# Replacing side chains in a minibinder against a plant autophagy-related protein

The target, an autophagy-related protein from fabids: MPERRQAEAARIREKYPDRIPVIVERAEKTDVPEIDKKKYLVPADLTVGQFVYVVRKRIKLSPEKAIFIFVKNILPPTAAMMSAIYEENKDEDGFLYMTYSGENTFGMMI

The starting design, a 70-residue minibinder: QEDEEEEWDEAFLFDIAELLLSELRRSRDRAERRRLIRQLRSLLRFMRENESSGGERELRRFVREFRRLQ

This is the structural model for those sequences.
């Protein structure tokens, strides 16, 4: 499986250098809905805020419910470019891993 | 055999296109509009090249609105 994702990410990055492969997963111990599909081919020039907006629609979250999307357990700035987040945080397999939760658990742990 | 292979969310691209079109529709700043037009042109090209799930009608609609907003 890791070799499959690595080959997939390498092929995509070579063919589409302005796209980034992202995996979005639900955090453990949260009550927000499970996302239907986890793999996203994201325009590199999208902001984090634009991406989060679209992810909320994919989750079908009620408008009054909050959602937080983390990279390596850190909440990225909404104005950051997804390309910058990718280059700084991509996994060895070439995917960017993001986790969403209805709670800001790091804020509570501090 | 296990089904461990996860599918790409193709509908995500439609949601991005709708968001970018919405932003272009309300934008009055020349630099912002230029950036949005470049983003949309790139996205719509990608969607056309990777049209594997029967989204051709949606793509034509997005292209038509994109042309109107320029």
């Amino acid at each position: 499986m890791p070799e499959r994702r690595q080959a997939e990410a390498a092929r995509i990055r070579e063919k589409y250098p302005d796209r980034i492969p992202v995996i979005v997963e639900r955090a453990e111990k949260t009550d927000v809905p499970e996302i239907d599909k986890k793999k996203y081919l994201v325009p590199a020039d999208l902001t984090v805020g634009q991406f989060v907006y679209v992810v909320r629609k994919r989750i079908k979250l009620s408008p009054e419910k909050a959602i937080f999307i983390f990279v390596k357990n850190i909440l990225p700035p909404t104005a950051a470019m997804m390309s910058a987040i990718y280059e700084e945080n991509k996994d060895e397999d070439g995917f960017l891993y993001m986790t969403y939760s209805g709670e800001n658990t790091f804020g509570m742990m501090i | 055999q296990e089904d461990e292979e996860e599918e790409w969310d193709e509908a995500f691209l439609f949601d991005i296109a709708e968001l970018l079109l919405s932003e272009l529709r309300r934008s009055r700043d020349r630099a912002e509009r230029r950036r949005l037009i470049r983003q949309l042109r790139s996205l719509l090209r990608f969607m056309r090249e990777n049209e594997s799930s029967g989204g051709e009608r949606e793509l034509r609609r997005f292209v038509r609105e994109f042309r109107r907003l320029q």

The site centres on a target strand running from K39 to P43. On one side is a hydrophobic pocket lined by I12, P21 and F95, with Y16 and R19 nearby. On the other, a helix presents Q50, F51, Y53, V54 and the basic K57 and R58. The binder meets this surface with its first two helices.

All structures and effects here are model predictions, plausible but untested by experiment. Replaced residues always belong to the binder, and their contact partners to the target.

## 1. E4->F, W8->E, D9->Q

Initially E4 has no steady partner, W8 fills the I12/P21/F95 pocket, and D9 contacts K37, K39, Y40 and R58. Predicted affinity increases, making this the best design so far.

The binder shifts, and F4 takes over the pocket from the N-terminal loop. Binder E8 pairs with K37, while Q9 hydrogen-bonds to the backbone of K39 and L41. The new arrangement probably keeps an aromatic anchor while gripping the strand better.

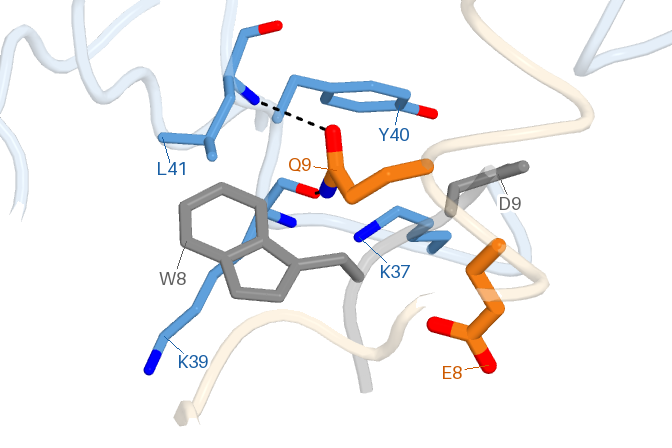
W8->E and D9->Q near K37, K39, Y40 and L41, with the earlier binder overlaid on the new pose, old side chains gray, new ones orange and target residues blue. Only one of the repeated predictions is pictured each time, with dashes for its possible hydrogen bonds; only those that persist from model to model count as bonds in the text.

## 2. A11->F, E18->D, E23->A

A11 grazes R58, E18 has no regular partner, and E23 hydrogen-bonds to Q50. The result is a large predicted loss, so variant 1 stays.

F11 gains no real packing, D18 remains unengaged, and A23 cannot reach Q50. The missing hydrogen bond may contribute, but the contacts hardly explain so steep a drop.

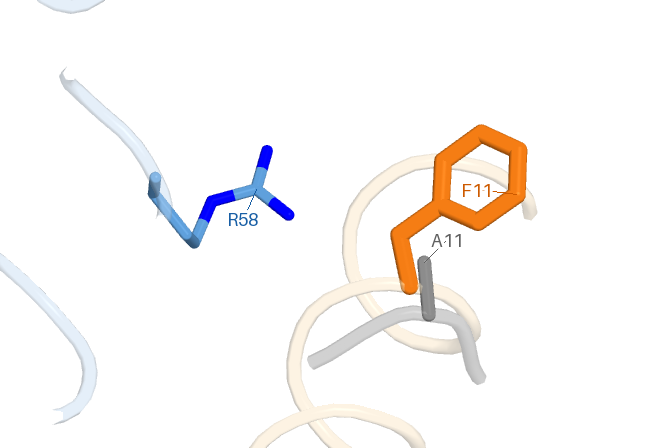
A11->F beside target R58.

## 3. F4->T, L19->E, L36->F

F4 occupies the pocket, L19 lies against Q50 and Y53, and L36 only brushes Q50. This variant underperforms badly in silico and is dropped.

T4 leaves the pocket, E19 keeps only Y53, and F36 adds nothing. Losing the buried ring is the likeliest cost, though a charge against Y53 may also hurt.

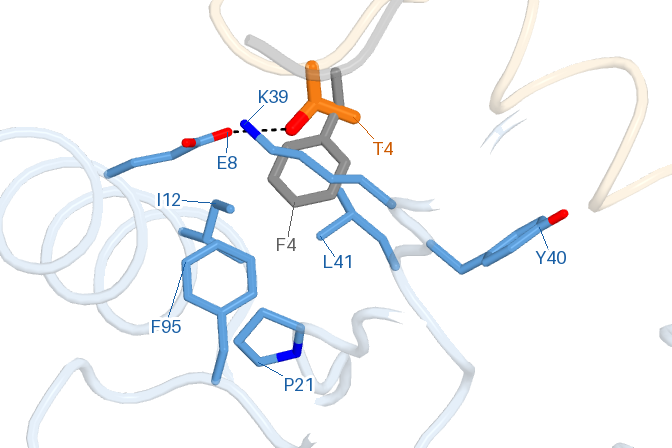
F4->T at the pocket around target I12, P21, L41 and F95.

## 4. F4->I, L19->F, Q39->L

Besides the pocket residue F4 and L19 on Q50 and Y53, this changes Q39, which hydrogen-bonds to Q50 and the D45 backbone. Predicted affinity falls sharply, and variant 1 stands.

I4 reaches only K39 and L41, suggesting that hydrophobicity without sufficient reach is inadequate. F19 keeps the same partners, while L39 rests on D45 with no side-chain hydrogen bonds.

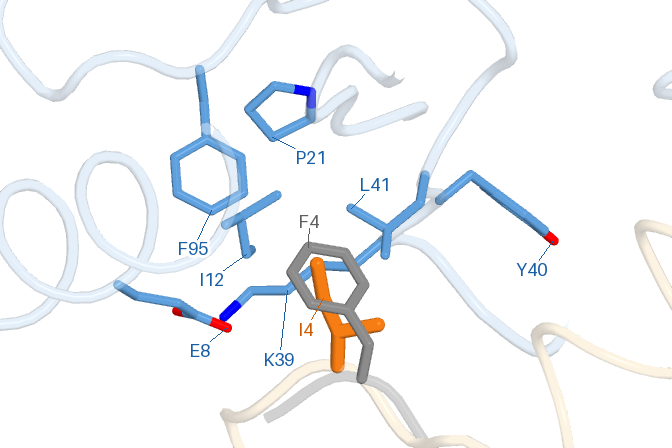
F4->I with target I12, P21, K39, L41 and F95.

## 5. E2->H, F4->L, Q9->F

E2 is free of the target, F4 sits in the pocket, and Q9 binds the strand backbone. Together the replacements are expected to reduce affinity greatly, and none is kept.

The binder repositions so that F9 enters the pocket, with H2 and L4 unengaged. Filling the pocket is apparently insufficient when it comes with a different pose and without Q9's hydrogen bonds.

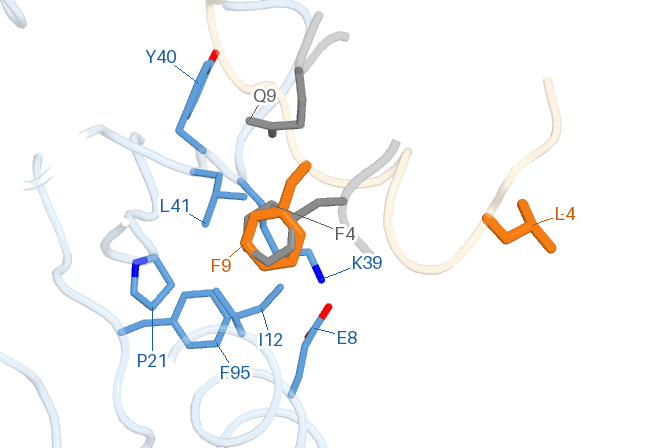
Q9->F and F4->L near target I12, P21, K39 and F95, with the earlier binder overlaid on the new pose.

## 6. E8->D, A11->E, D15->E, Q39->T

Binder E8 pairs with K37, A11 skims R58, D15 pairs with K57 and R58, and Q39 links D45 and Q50. A predicted loss leaves variant 1 ahead.

The shorter D8 hardly reaches K37. E11 and E15 both pair with R58, but the K57 bridge disappears and E11 approaches the acidic D36. T39 bonds only to D45. Acid placement seems to matter more than total charge.

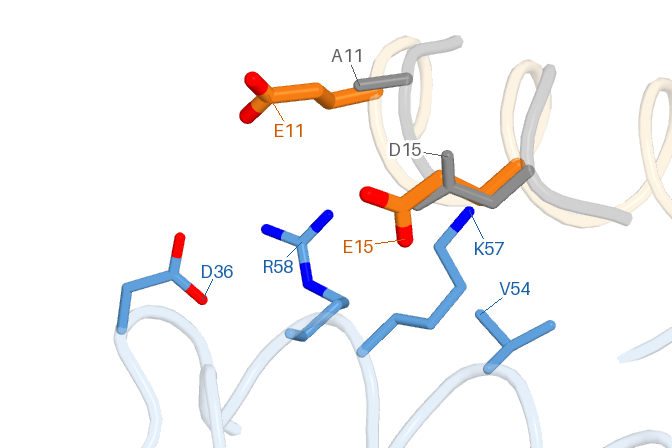
D15->E and A11->E with target D36, V54, K57 and R58.

## 7. F4->K, Q9->E, Q39->N

These positions supply the pocket anchor, the strand hydrogen bonds and the link to D45 and Q50, respectively. Predicted affinity decreases, so the variant is set aside.

K4 makes no lasting contact, and N39 loses Q50. E9 keeps the L41 backbone bond but trades K39 for a salt bridge with K37, which probably cannot offset the vacated pocket.

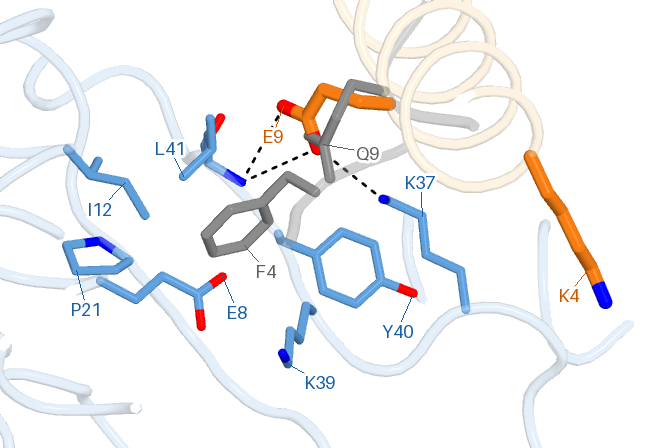
Q9->E and F4->K near target P21, K37, K39 and L41.

## 8. E8->L, L43->Y, F46->R

Binder E8 pairs with K37, L43 lightly touches R19 and P43, and F46 lies on Y16 and R19. The predicted loss is severe, and variant 1 remains.

The model cannot place this binder reliably. Putting an arginine beside R19 while removing an acid from K37 could be electrostatically unfavorable, but that is conjecture.

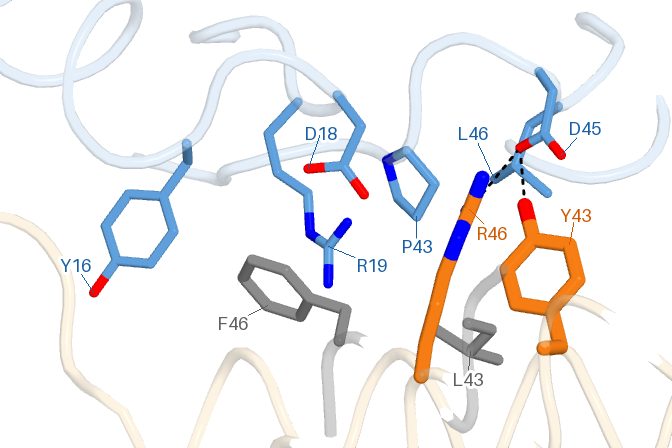
F46->R and L43->Y near target Y16, R19, P43 and D45.

## 9. F4->Q, Q9->M, D15->S, E23->L

The original residues engage the pocket, the strand, K57 and R58, and Q50, in that order. In silico the variant falls far behind and is discarded.

No dependable pose emerges. Stripping the aromatic anchor and polar links all along the first helix may leave too little to position it.

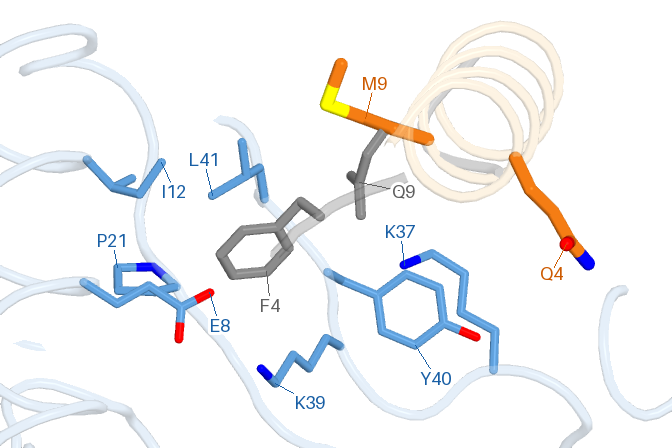
F4->Q and Q9->M, overlaid on the earlier design's pose, near target I12, P21, K39 and L41.

## 10. F4->Q, E8->L, F12->M

F4 fills the pocket and binder E8 pairs with K37, while F12 sits in a second hydrophobic patch formed by Y40, V42, F51 and V54. This set is expected to reduce affinity substantially, leaving variant 1 in place.

Q4 disengages, L8 exchanges the salt bridge for packing on K37 and Y40, and M12 loses V42. Weakening both aromatic anchors together is a plausible cause.

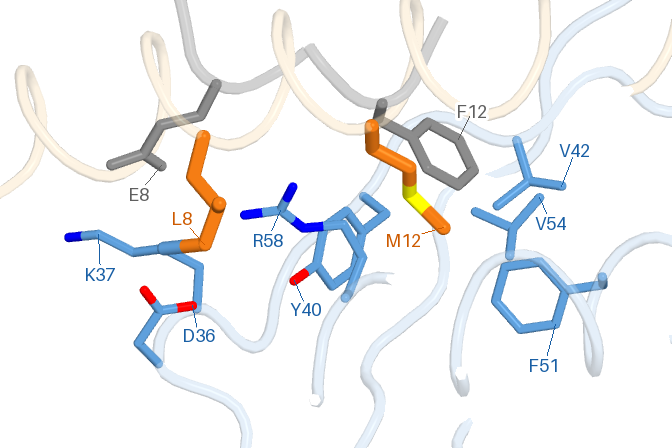
F12->M and E8->L with target K37, Y40, V42, F51 and V54.

## 11. Q1->G, D3->E, E6->P

Q1 and E6 have no stable partners, and D3 sits close to the like-charged target E8. The outcome is a predicted gain, and this becomes the best design so far.

G1 makes a backbone hydrogen bond with target E8. The longer E3 pairs with K39 and bonds to K37 through the backbone. P6 rests on Y16 at the start of the first helix, where proline is generally well tolerated. Binder E5 also gains a salt bridge with R11. Relieving repulsion and securing the loop around F4 probably both help.

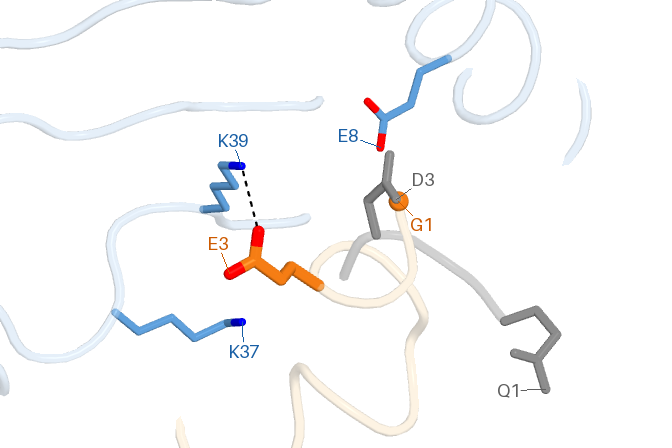
D3->E and Q1->G with target E8, K37 and K39, the earlier binder overlaid on the new pose.

## 12. G1->K, F4->Y, F12->M

G1 bonds to target E8, and the two phenylalanines occupy the pocket and the second patch. The variant underperforms in silico, so variant 11 stays.

K1 detaches, M12 loses F51, and binder E5 loses R11. Y4 still fills the pocket. Burying its hydroxyl might carry a cost, but the other losses could equally be responsible.

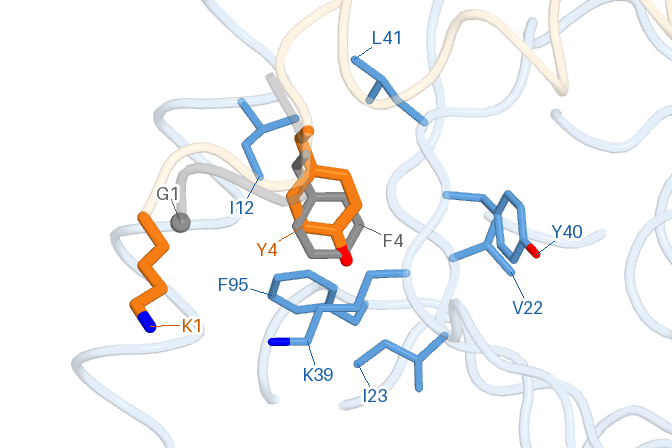
F4->Y and G1->K near target I12, I23, K39 and F95.

## 13. L13->F, E23->Q, S42->N, N50->H

L13 has no consistent contact, E23 bonds to Q50, S42 brushes R19 and D45, and N50 skims Y16. These replacements are expected to enhance affinity, giving a new best design so far.

F13 packs against L41, as binder P6 now does too. Q23 preserves the Q50 bond, N42 hydrogen-bonds to D45, and H50 lies against Y16. The benefit likely comes from tightening the rim while retaining the anchors, though no single replacement can be credited.

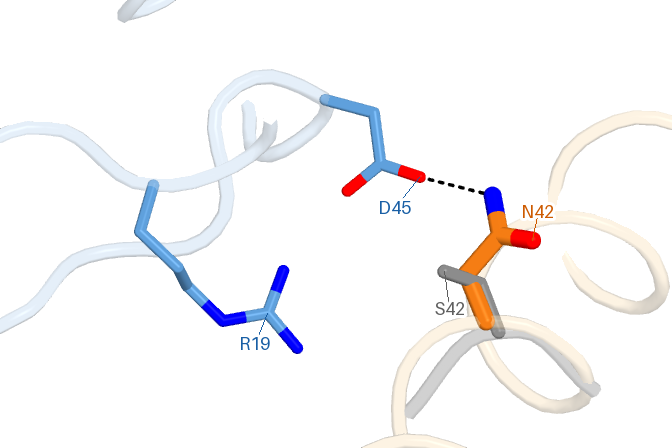
S42->N beside target R19 and D45.

## 14. E3->D, Q9->L, L43->Y

E3 engages K37 and K39, Q9 binds the strand backbone, and L43 grazes R19 and P43. Predicted affinity drops steeply, and variant 13 holds.

D3 again lies near target E8, L9 merely packs on L41, and binder E5 and P6 lose contacts. Y43 does pack against R19 and P43, but that seems poor compensation for the lost polar network.

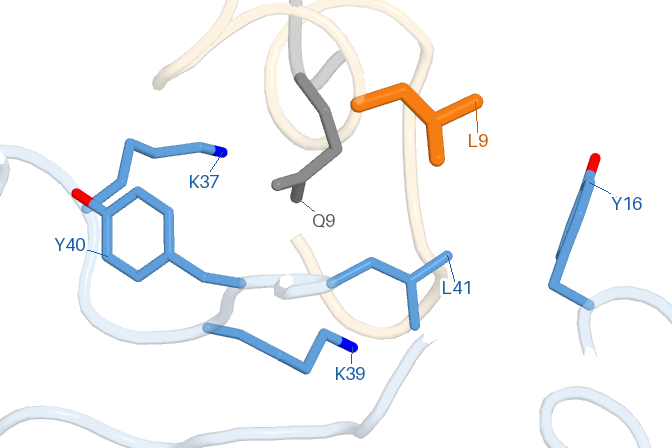
Q9->L with target Y16, K37, K39, Y40 and L41.

## 15. D15->V, L43->I, F46->I

D15 lies on V54 and pairs with K57, L43 is marginal to R19 and P43, and F46 covers Y16, R19 and L41. There is a predicted loss, and nothing is carried forward.

V15 keeps the packing without the salt bridge, I43 stays peripheral, and I46 touches only R19 and P43. Binder E3 also loses its K39 bridge. Poorer charge pairing and the missing ring on Y16 may share the cost.

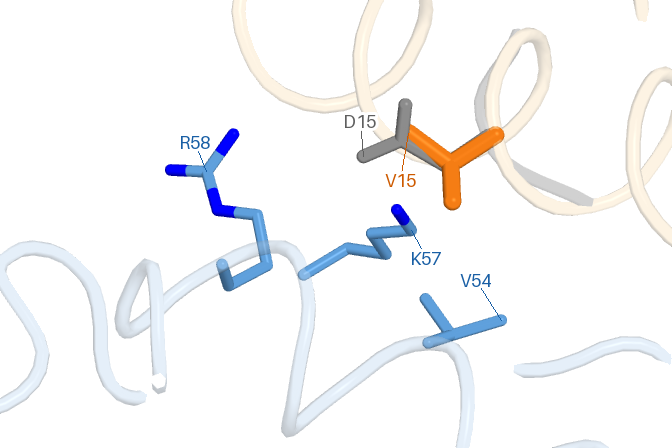
D15->V beside target V54, K57 and R58.

## 16. E3->N, E8->R, N42->G, F46->Y

E3 pairs with K39, binder E8 has a backbone bond with K37, N42 bonds to D45, and F46 spans Y16, R19 and L41. The combination is expected to reduce affinity and is not retained.

R8 keeps the backbone bond, but N3 loses K39, G42 loses D45, and Y46 loses L41. Removing one acid and reversing another probably suits this lysine-rich edge poorly.

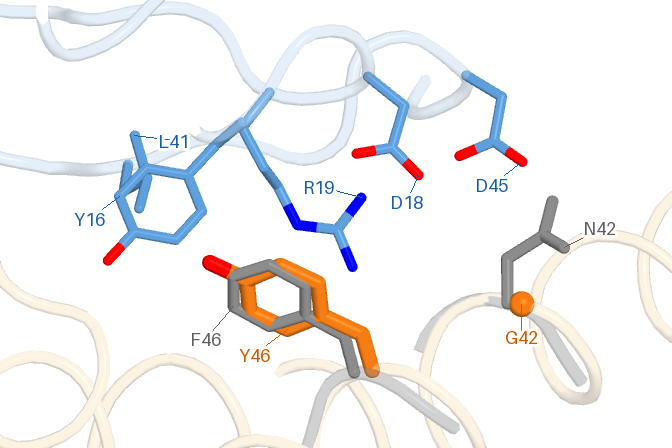
F46->Y and N42->G with target Y16, R19, L41 and D45.

## 17. D15->Y, Q39->R, H50->E

D15 pairs with K57, Q39 links D45 and Q50, and H50 rests on Y16. This variant does far worse in silico than variant 13, which stays.

Its placement is too uncertain to read contacts from. Losing the acid at K57 and crowding the D45/Q50 region are possible explanations.

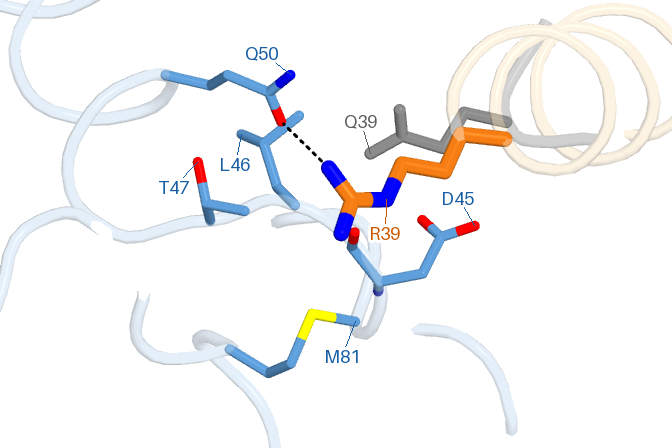
Q39->R near target D45, L46, T47 and Q50.

## 18. A11->D, Q39->H, F46->W

A11 sits just within reach of R58, Q39 bonds to D45 and Q50, and F46 contacts Y16, R19 and L41. Predicted affinity decreases, and the replacements are dropped.

D11 forms no salt bridge, H39 loses Q50, and W46 loses L41. Binder N42 also releases D45. Larger rings apparently fit this rim no better.

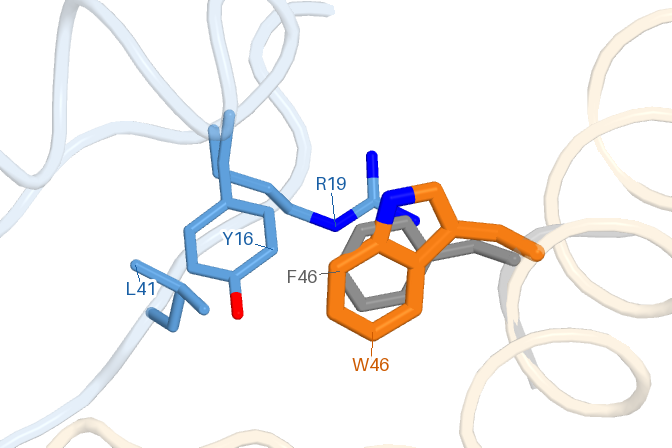
F46->W against target Y16, R19 and L41.

## The resulting design

The best design overall is variant 13, which also carries the replacements from variants 1 and 11. It far outperforms the start in silico, with a confidently modelled interface.

Its sequence: GEEFEPEEQEAFFFDIAELLLSQLRRSRDRAERRRLIRQLRNLLRFMREHESSGGERELRRFVREFRRLQ

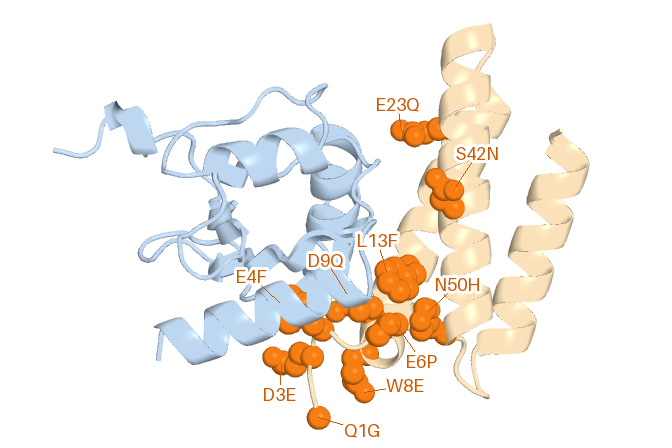
The whole final complex, with the target pale blue, the binder pale orange and side chains that differ from the start as orange spheres.

## What this target wants

The predictions favor two aromatic anchors on the binder: F4 in the target's I12/P21/F95 pocket and F12 against Y40, V42, F51 and V54. Between them, glutamine at position 9 hydrogen-bonds to the exposed strand backbone. Binder I16 and L19 extend the packing toward target L46 and Y53, while P6, F13, F46 and H50 cover the Y16/L41 surface.

Around this core, the predictions favor well-placed acids: binder E3 for target K39, E5 for R11 and D15 for K57. Amides at binder positions 23, 39 and 42 suit target Q50 and D45.

Things to avoid, by the same predictions, are small or polar residues at position 4, hydrophobic ones at 9, and a short acid at 3 near target E8. Every variant that changed F4, Q9, F12, D15, Q39 or F46 once they were in place did worse. Because replacements always came in groups, these preferences are inferred from recurring patterns.